Client: My target is a YCII-related domain-containing protein from Croceicoccus, possibly just one domain of it: MFILDITYTAPTERMDELLPDHVAWLEKGRDAGRFVAWGRKVPRTGGMVFAVGVRVEIEAEAQRDPFVANGAASVTVIEFDAKFAAEGLEALRR

The starting nanobody, numbered sequentially along its chain, is: EVQLVESGGGVVQPGGSLRLSCVASRIDISDHSMAWYRQTPGNQRDWLATISFDGTTNYADSVKGRFTVSRDNAKNTVYLQMNSLRPEDTALYYCRDLDLLYWGQGTLVTVSS

Folding the sequences together gives this model.
Amino acid sequence: MFILDITYTAPTERMDELLPDHVAWLEKGRDAGRFVAWGRKVPRTGGMVFAVGVRVEIEAEAQRDPFVANGAASVTVIEFDAKFAAEGLEALRR
Amino acid sequence: EVQLVESGGGVVQPGGSLRLSCVASRIDISDHSMAWYRQTPGNQRDWLATISFDGTTNYADSVKGRFTVSRDNAKNTVYLQMNSLRPEDTALYYCRDLDLLYWGQGTLVTVSS
Repeated sequence: MFILDITYTAPTERMDELLPDHVAWLEKGRDAGRFVAWGRKVPRTGGMVFAVGVRVEIEAEAQRDPFVANGAASVTVIEFDAKFAAEGLEALRR
Repeated sequence: EVQLVESGGGVVQPGGSLRLSCVASRIDISDHSMAWYRQTPGNQRDWLATISFDGTTNYADSVKGRFTVSRDNAKNTVYLQMNSLRPEDTALYYCRDLDLLYWGQGTLVTVSS
């Protein structure tokens, strides 16, 4: 399991301009079965994407995020070895 | 079932105006980013305007100054005010929830004399 820890480095207006492209990237990853959850950080400083796959491929996908590719955000790929997941959250242990 | 239902499309002459509505059901969109797209036959859906969850708006260059996106969270509704319409604006117009990636079914706008 991987977490794409996305931190905004541009103003919120710029993030909103890129949002449709970012959403297209999310949709592609969801449809491929690569992205299993995502959301905005609270407070609004970035986002997180929960991903399954192999590290080299997930790192490559993180760089294809339009937020990252356009220099509007940075991303850290965190590998998470899930030891426990509650019933209904088994996807976290992939 | 979650639905986004667009309405307000119709036939209008060049230079005219229309206001589109998008009503959401079975979800609360008040903290979601919402967008309008349009599609002509044989082409992909083109992004037009976004209204973010905090009220910030953004527009494609082709519609800046003519189209205005707004929202009424009490009515769970997003609007697109379209002014100074041109024949090139003839398309099927879609509302989209950008947080959940849901599409509406579309409403047809025809601009012709």

Where do they meet?

Consultant: The target site comprises helical residues Thr12, Asp16, Glu17, Leu19, Pro20, Val23, Leu26, Glu27 and Arg30, strand residues Trp38 and Arg40, and loop residue Arg44. Every structure here, and every increase, decrease or neutral effect, is a computed estimate rather than a measurement.

Client: What does Asp31→Thr do in the binder's CDR1?

Consultant: Predicted affinity decreases. Asp31 makes a backbone hydrogen bond to target Arg40, while the mutant has no reliable pose. Threonine has the same backbone, so the lost charge or added branching may be responsible.

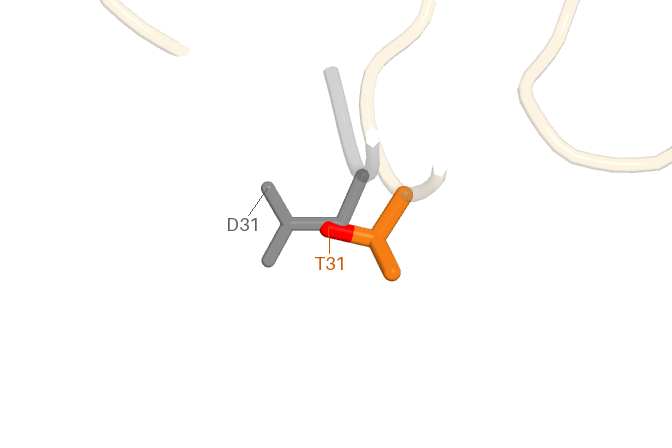
Asp31→Thr, with no target residue near enough to draw; close-ups show old side chains in gray, new ones in orange and target residues in blue. These views use one predicted model apiece and draw its polar contacts as dashes; the discussion ignores those that don't recur across predictions.

Client: And Asp54→Gly in CDR2?

Consultant: Predicted affinity is essentially unchanged, so the starting design remains the baseline. Asp54 forms a salt bridge with target Arg44 but sits near the like-charged Asp16. Glycine gives up both attraction and repulsion, which may cancel. Binder Asn58 also stops packing against that aspartate.

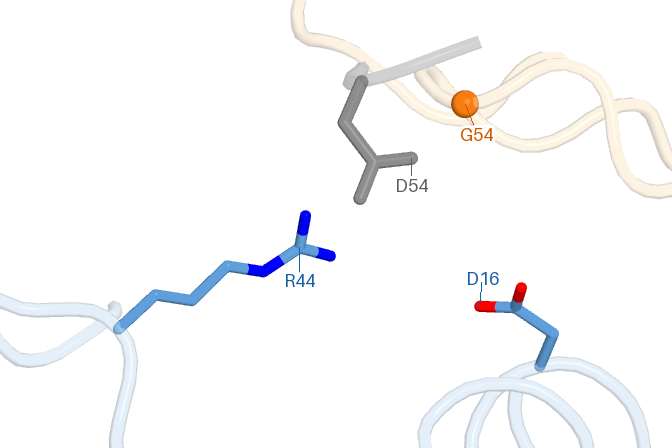
Asp54→Gly beside target Asp16 and Arg44.

Client: What about Leu98→Phe in CDR3?

Consultant: Predicted affinity increases greatly, making this mutant the baseline. Leucine touches target Leu19 and Val23; phenylalanine also reaches Pro20, probably covering this hydrophobic helix face more fully. Elsewhere, binder Ser33 gains a hydrogen bond to target Arg40, and binder Leu101 now rests against target Arg30.

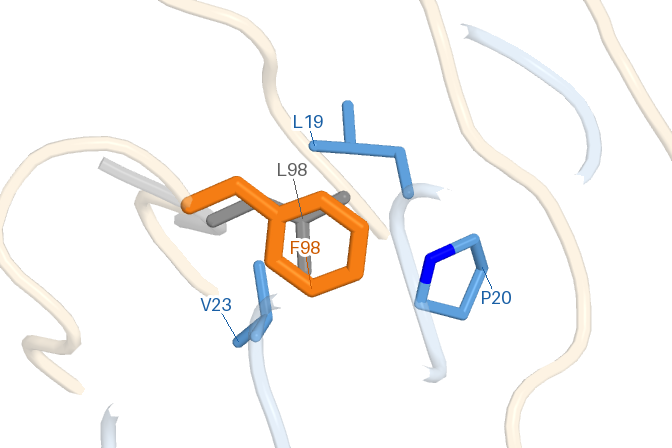
Leu98→Phe with target Leu19, Pro20 and Val23.

Client: How does Ser30→Gly + Ser33→Asn fare in CDR1?

Consultant: The predicted effect is positive, and both edits join the baseline. Position 30 has no lasting target contact either way. Position 33 trades its hydrogen bond to target Arg40 for packing against Leu19. That extra coverage may help, but the pair cannot tell us which edit matters.

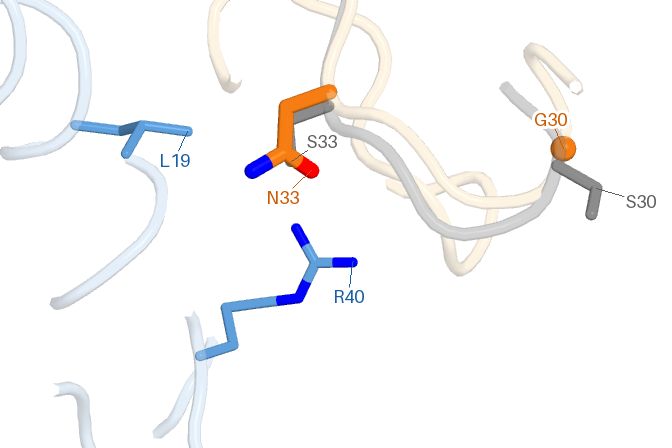
Ser30→Gly + Ser33→Asn, shown with target Leu19 and Arg40.

Client: Arg96→Asn, in CDR3?

Consultant: Predicted affinity decreases sharply. Arg96 forms a salt bridge with target Glu27, and with the shorter, neutral asparagine the binder finds no dependable placement. That charge pair appears to anchor it.

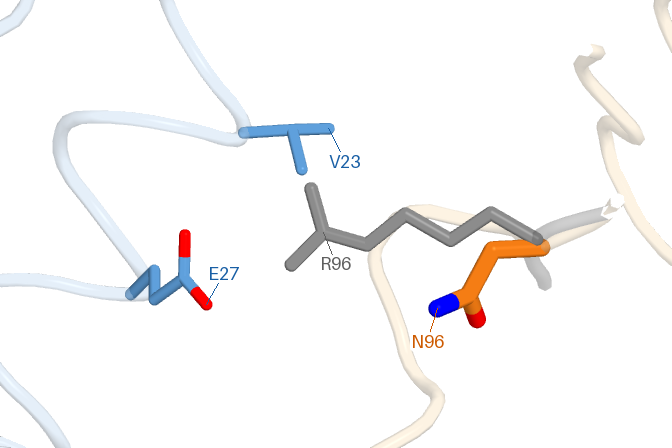
Arg96→Asn laid onto the earlier pose, near target Val23 and Glu27.

Client: What happens with Phe53→Glu + Asp99→Glu?

Consultant: The predicted effect is negative. In CDR2, Phe53 lies against target Arg40 and Arg44, whereas glutamate forms salt bridges with both. In CDR3, Glu99 keeps aspartate's salt bridge to target Arg40 and backbone hydrogen bond to Trp38. Binder Asp54 also escapes its closeness to target Asp16. These seemingly favorable contacts don't explain the decrease; losing the ring or lengthening residue 99 could contribute.

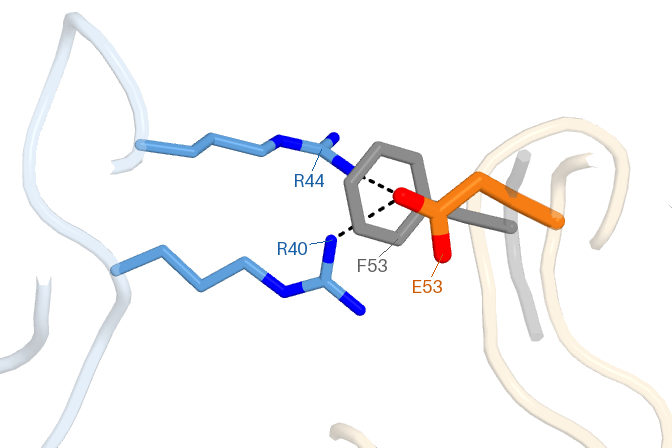
Phe53→Glu with target Arg40 and Arg44.

Client: And Asp28→Thr + Phe53→Asp?

Consultant: Predicted affinity decreases. Neither residue at CDR1 position 28 holds a target contact. Asp53 replaces ring packing with salt bridges to target Arg40 and Arg44, and binder Ser52 gains a hydrogen bond to target Asp16. Both acidic replacements come with a second edit, but they suggest these arginines prefer a flat ring here to another charge that must shed water.

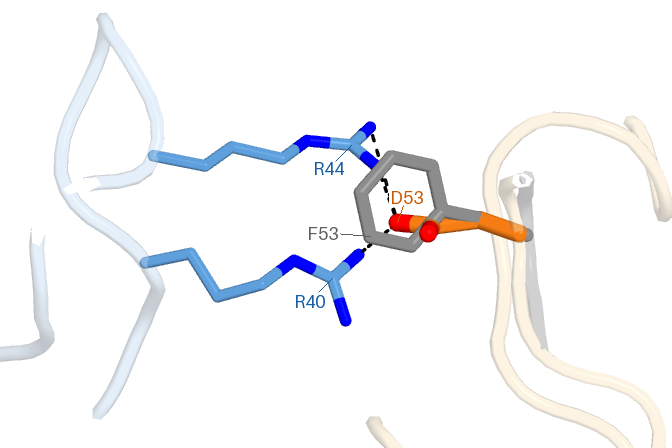
Phe53→Asp with target Arg40 and Arg44.

Client: What does Asp99→Asn do alone?

Consultant: Its predicted effect is strongly negative. Aspartate engages target Arg40 and Trp38; the asparagine mutant has no trustworthy pose. Since the two side chains are similar in size, the missing negative charge is the likely cause.

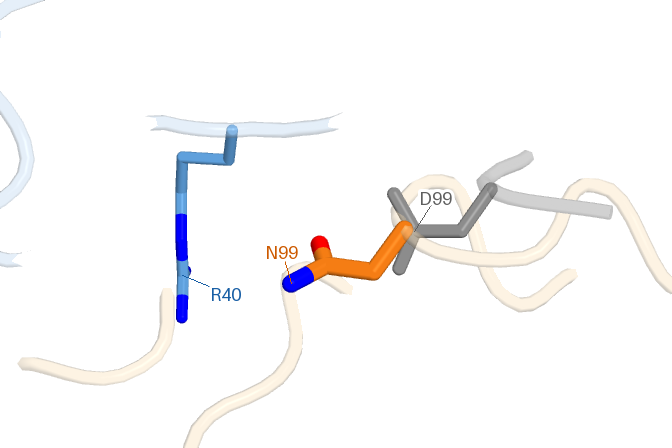
Asp99→Asn near target Arg40.

Client: How about Thr50→Ile + Asp99→Pro?

Consultant: There is a large decrease in predicted affinity. Thr50 in CDR2 only grazes target Leu19 and Pro20, and the mutant cannot be placed with confidence. Proline removes the charge facing target Arg40 and constrains the backbone that bonds to Trp38. That could suffice, but isoleucine's share is unknown.

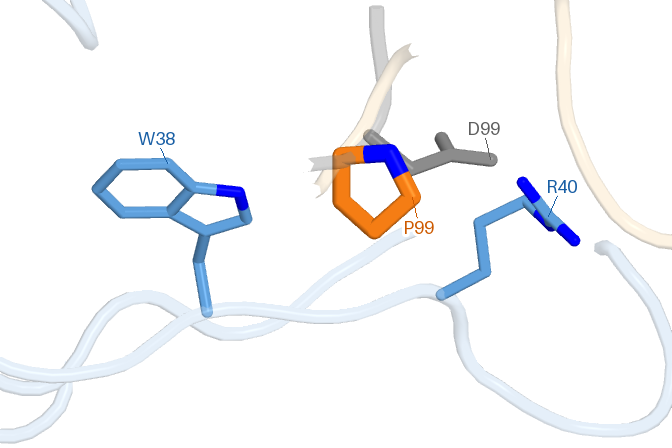
Asp99→Pro laid onto the earlier pose, beside target Trp38 and Arg40.

Client: Leu101→Ile, in CDR3?

Consultant: The predicted effect is neutral, and the baseline stays. Both isomers nestle against target Val23, Leu26, Glu27 and Trp38. Packing against Arg30 becomes a backbone hydrogen bond, and binder Asp54 no longer sits close to target Asp16. This patch seems to accept either hydrophobic shape.

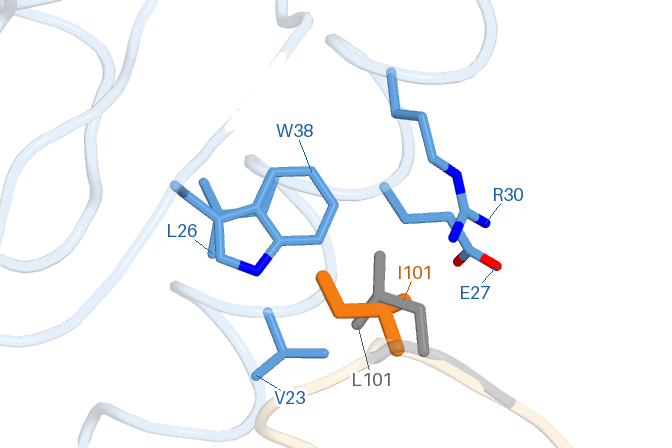
Leu101→Ile among target Val23, Leu26, Glu27, Arg30 and Trp38.

Client: What about Asp99→Ser?

Consultant: Predicted affinity decreases steeply. The bonds to target Arg40 and Trp38 give way to an uncertain pose. As with asparagine, polarity seems no substitute for charge: of the replacements here, only glutamate preserves the salt bridge.

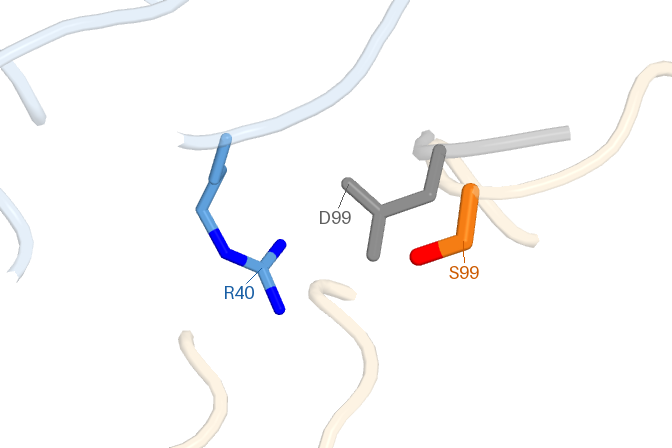
Asp99→Ser laid onto the earlier pose, near target Arg40.

Client: And Asp54→Asn + Arg96→Asp?

Consultant: The predicted effect is strongly negative, with no convincing pose. The edits remove the charges that pair with target Arg44 and Glu27, respectively, and Asp96 would repel that glutamate. The earlier single edits point to position 96 as the likelier cause, though this pair doesn't isolate it.

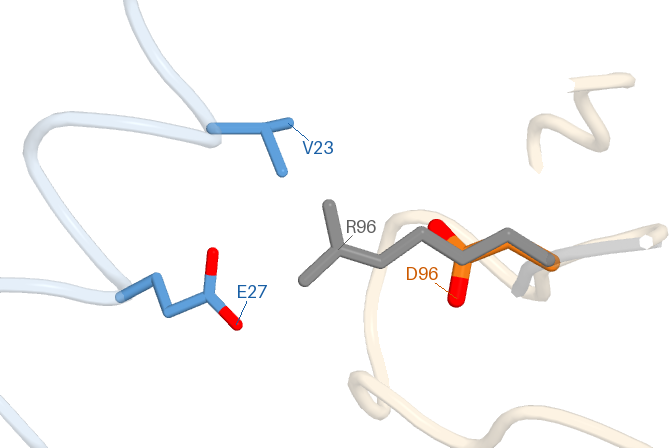
Arg96→Asp laid onto the earlier pose, near target Val23 and Glu27.

Client: What does Leu100→Tyr do in CDR3?

Consultant: It brings a large decrease in predicted affinity. Both side chains merely brush target Arg30, so the contacts offer no explanation. The ring might disturb the loop carrying binder Asp99 and Leu101.

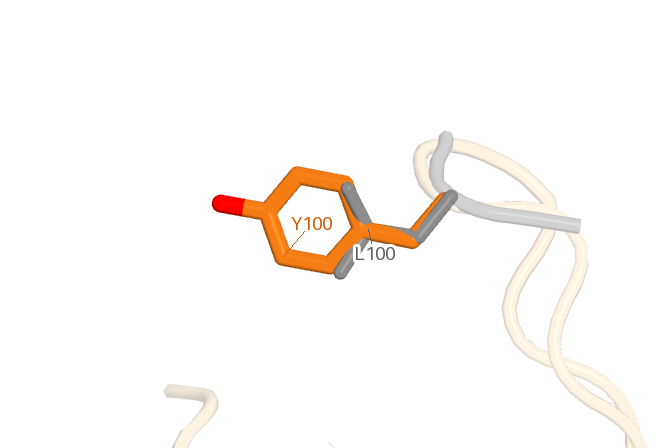
Leu100→Tyr, with no target residue near enough to draw.

Client: Thr56→Asn, in CDR2?

Consultant: Predicted affinity increases, and the baseline takes this edit. Threonine hardly reaches target Asp16, whereas asparagine hydrogen-bonds to it. The longer side chain probably brings a neutral donor within range of the carboxylate.

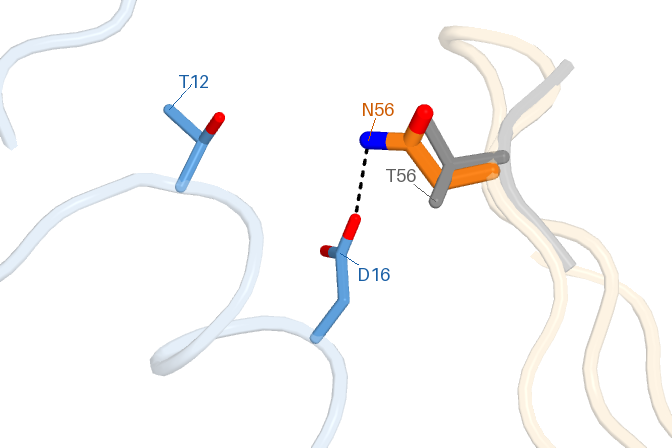
Thr56→Asn beside target Thr12 and Asp16.

Client: How does Phe53→Tyr compare?

Consultant: Predicted affinity holds about steady, so the baseline keeps phenylalanine. Tyrosine still lies against target Arg44 but no longer against Arg40. Set beside the acidic mutants, this supports a preference for a ring.

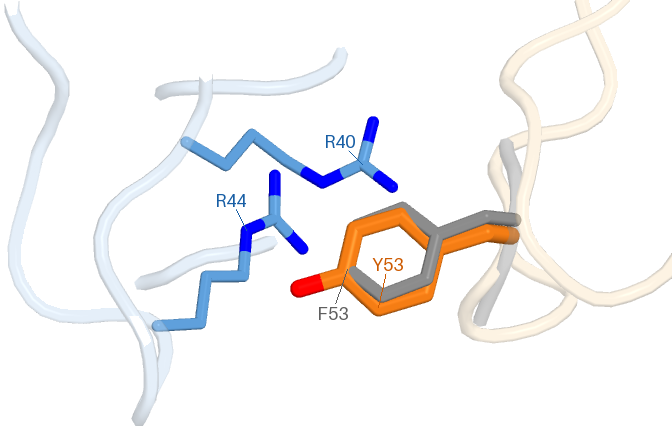
Phe53→Tyr with target Arg40 and Arg44.

Client: What about Asp31→Asn + Phe98→Leu?

Consultant: The predicted effect is negative. Asn31 keeps the backbone hydrogen bond to target Arg40 but loses the salt bridge that Asp31 makes in this baseline. Leu98 retains target Leu19 and Val23 but gives up Pro20, and binder Asp99 loses its bond to target Trp38. Undoing the helpful phenylalanine plausibly contributes, though either edit could be costly.

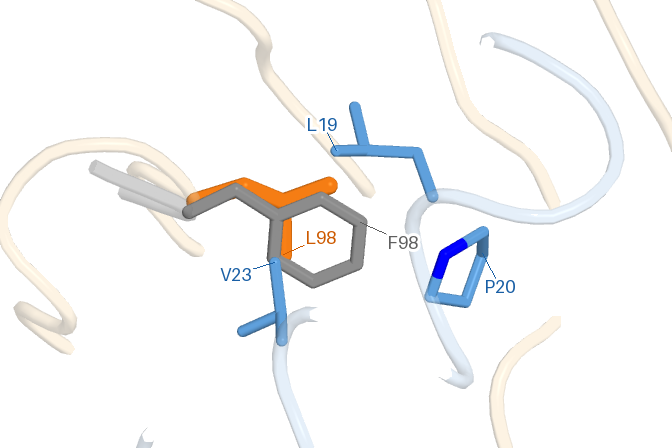
Phe98→Leu with target Leu19, Pro20 and Val23.

Client: And Asn33→Gly?

Consultant: Predicted affinity decreases. Asparagine rests against target Leu19, while glycine makes no stable contact. This suggests the side chain is useful, although it doesn't settle what Ser30→Gly contributes.

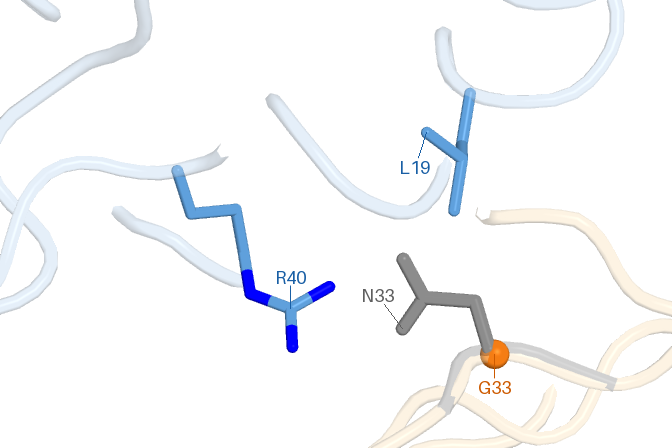
Asn33→Gly near target Leu19 and Arg40.

Client: Which design comes out best overall?

Consultant: The one carrying Ser30→Gly + Ser33→Asn + Thr56→Asn + Leu98→Phe. Its predicted affinity is far above that of the start, and its interface is modelled with confidence. Its sequence is: EVQLVESGGGVVQPGGSLRLSCVASRIDIGDHNMAWYRQTPGNQRDWLATISFDGNTNYADSVKGRFTVSRDNAKNTVYLQMNSLRPEDTALYYCRDFDLLYWGQGTLVTVSS

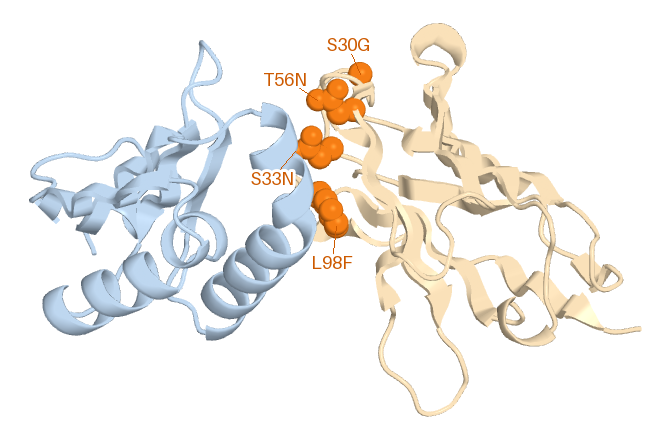
The whole final complex, with the target in pale blue, the binder in pale orange and side chains that differ from the start as orange spheres.

Client: So what does this target want from a binder?

Consultant: The predictions favor hydrophobic coverage of its helix between charged anchors. Binder Phe98 covers target Leu19, Pro20 and Val23, supported by Asn33 and framework Trp47, while leucine or isoleucine at binder position 101 suits the patch by target Trp38. The anchors are binder Arg96, facing target Glu27, and binder Asp99, facing target Arg40, with Asp31 assisting from CDR1. In CDR2, they favor an aromatic ring at 53 against target Arg44 and a neutral hydrogen-bond donor at 56 for target Asp16; the charge at 54 appears dispensable.

They argue against removing either anchor's charge, or placing threonine at binder position 31, glycine at 33 or tyrosine at 100. Acids at 53 also look unfavorable, with less certainty, even though they add salt bridges.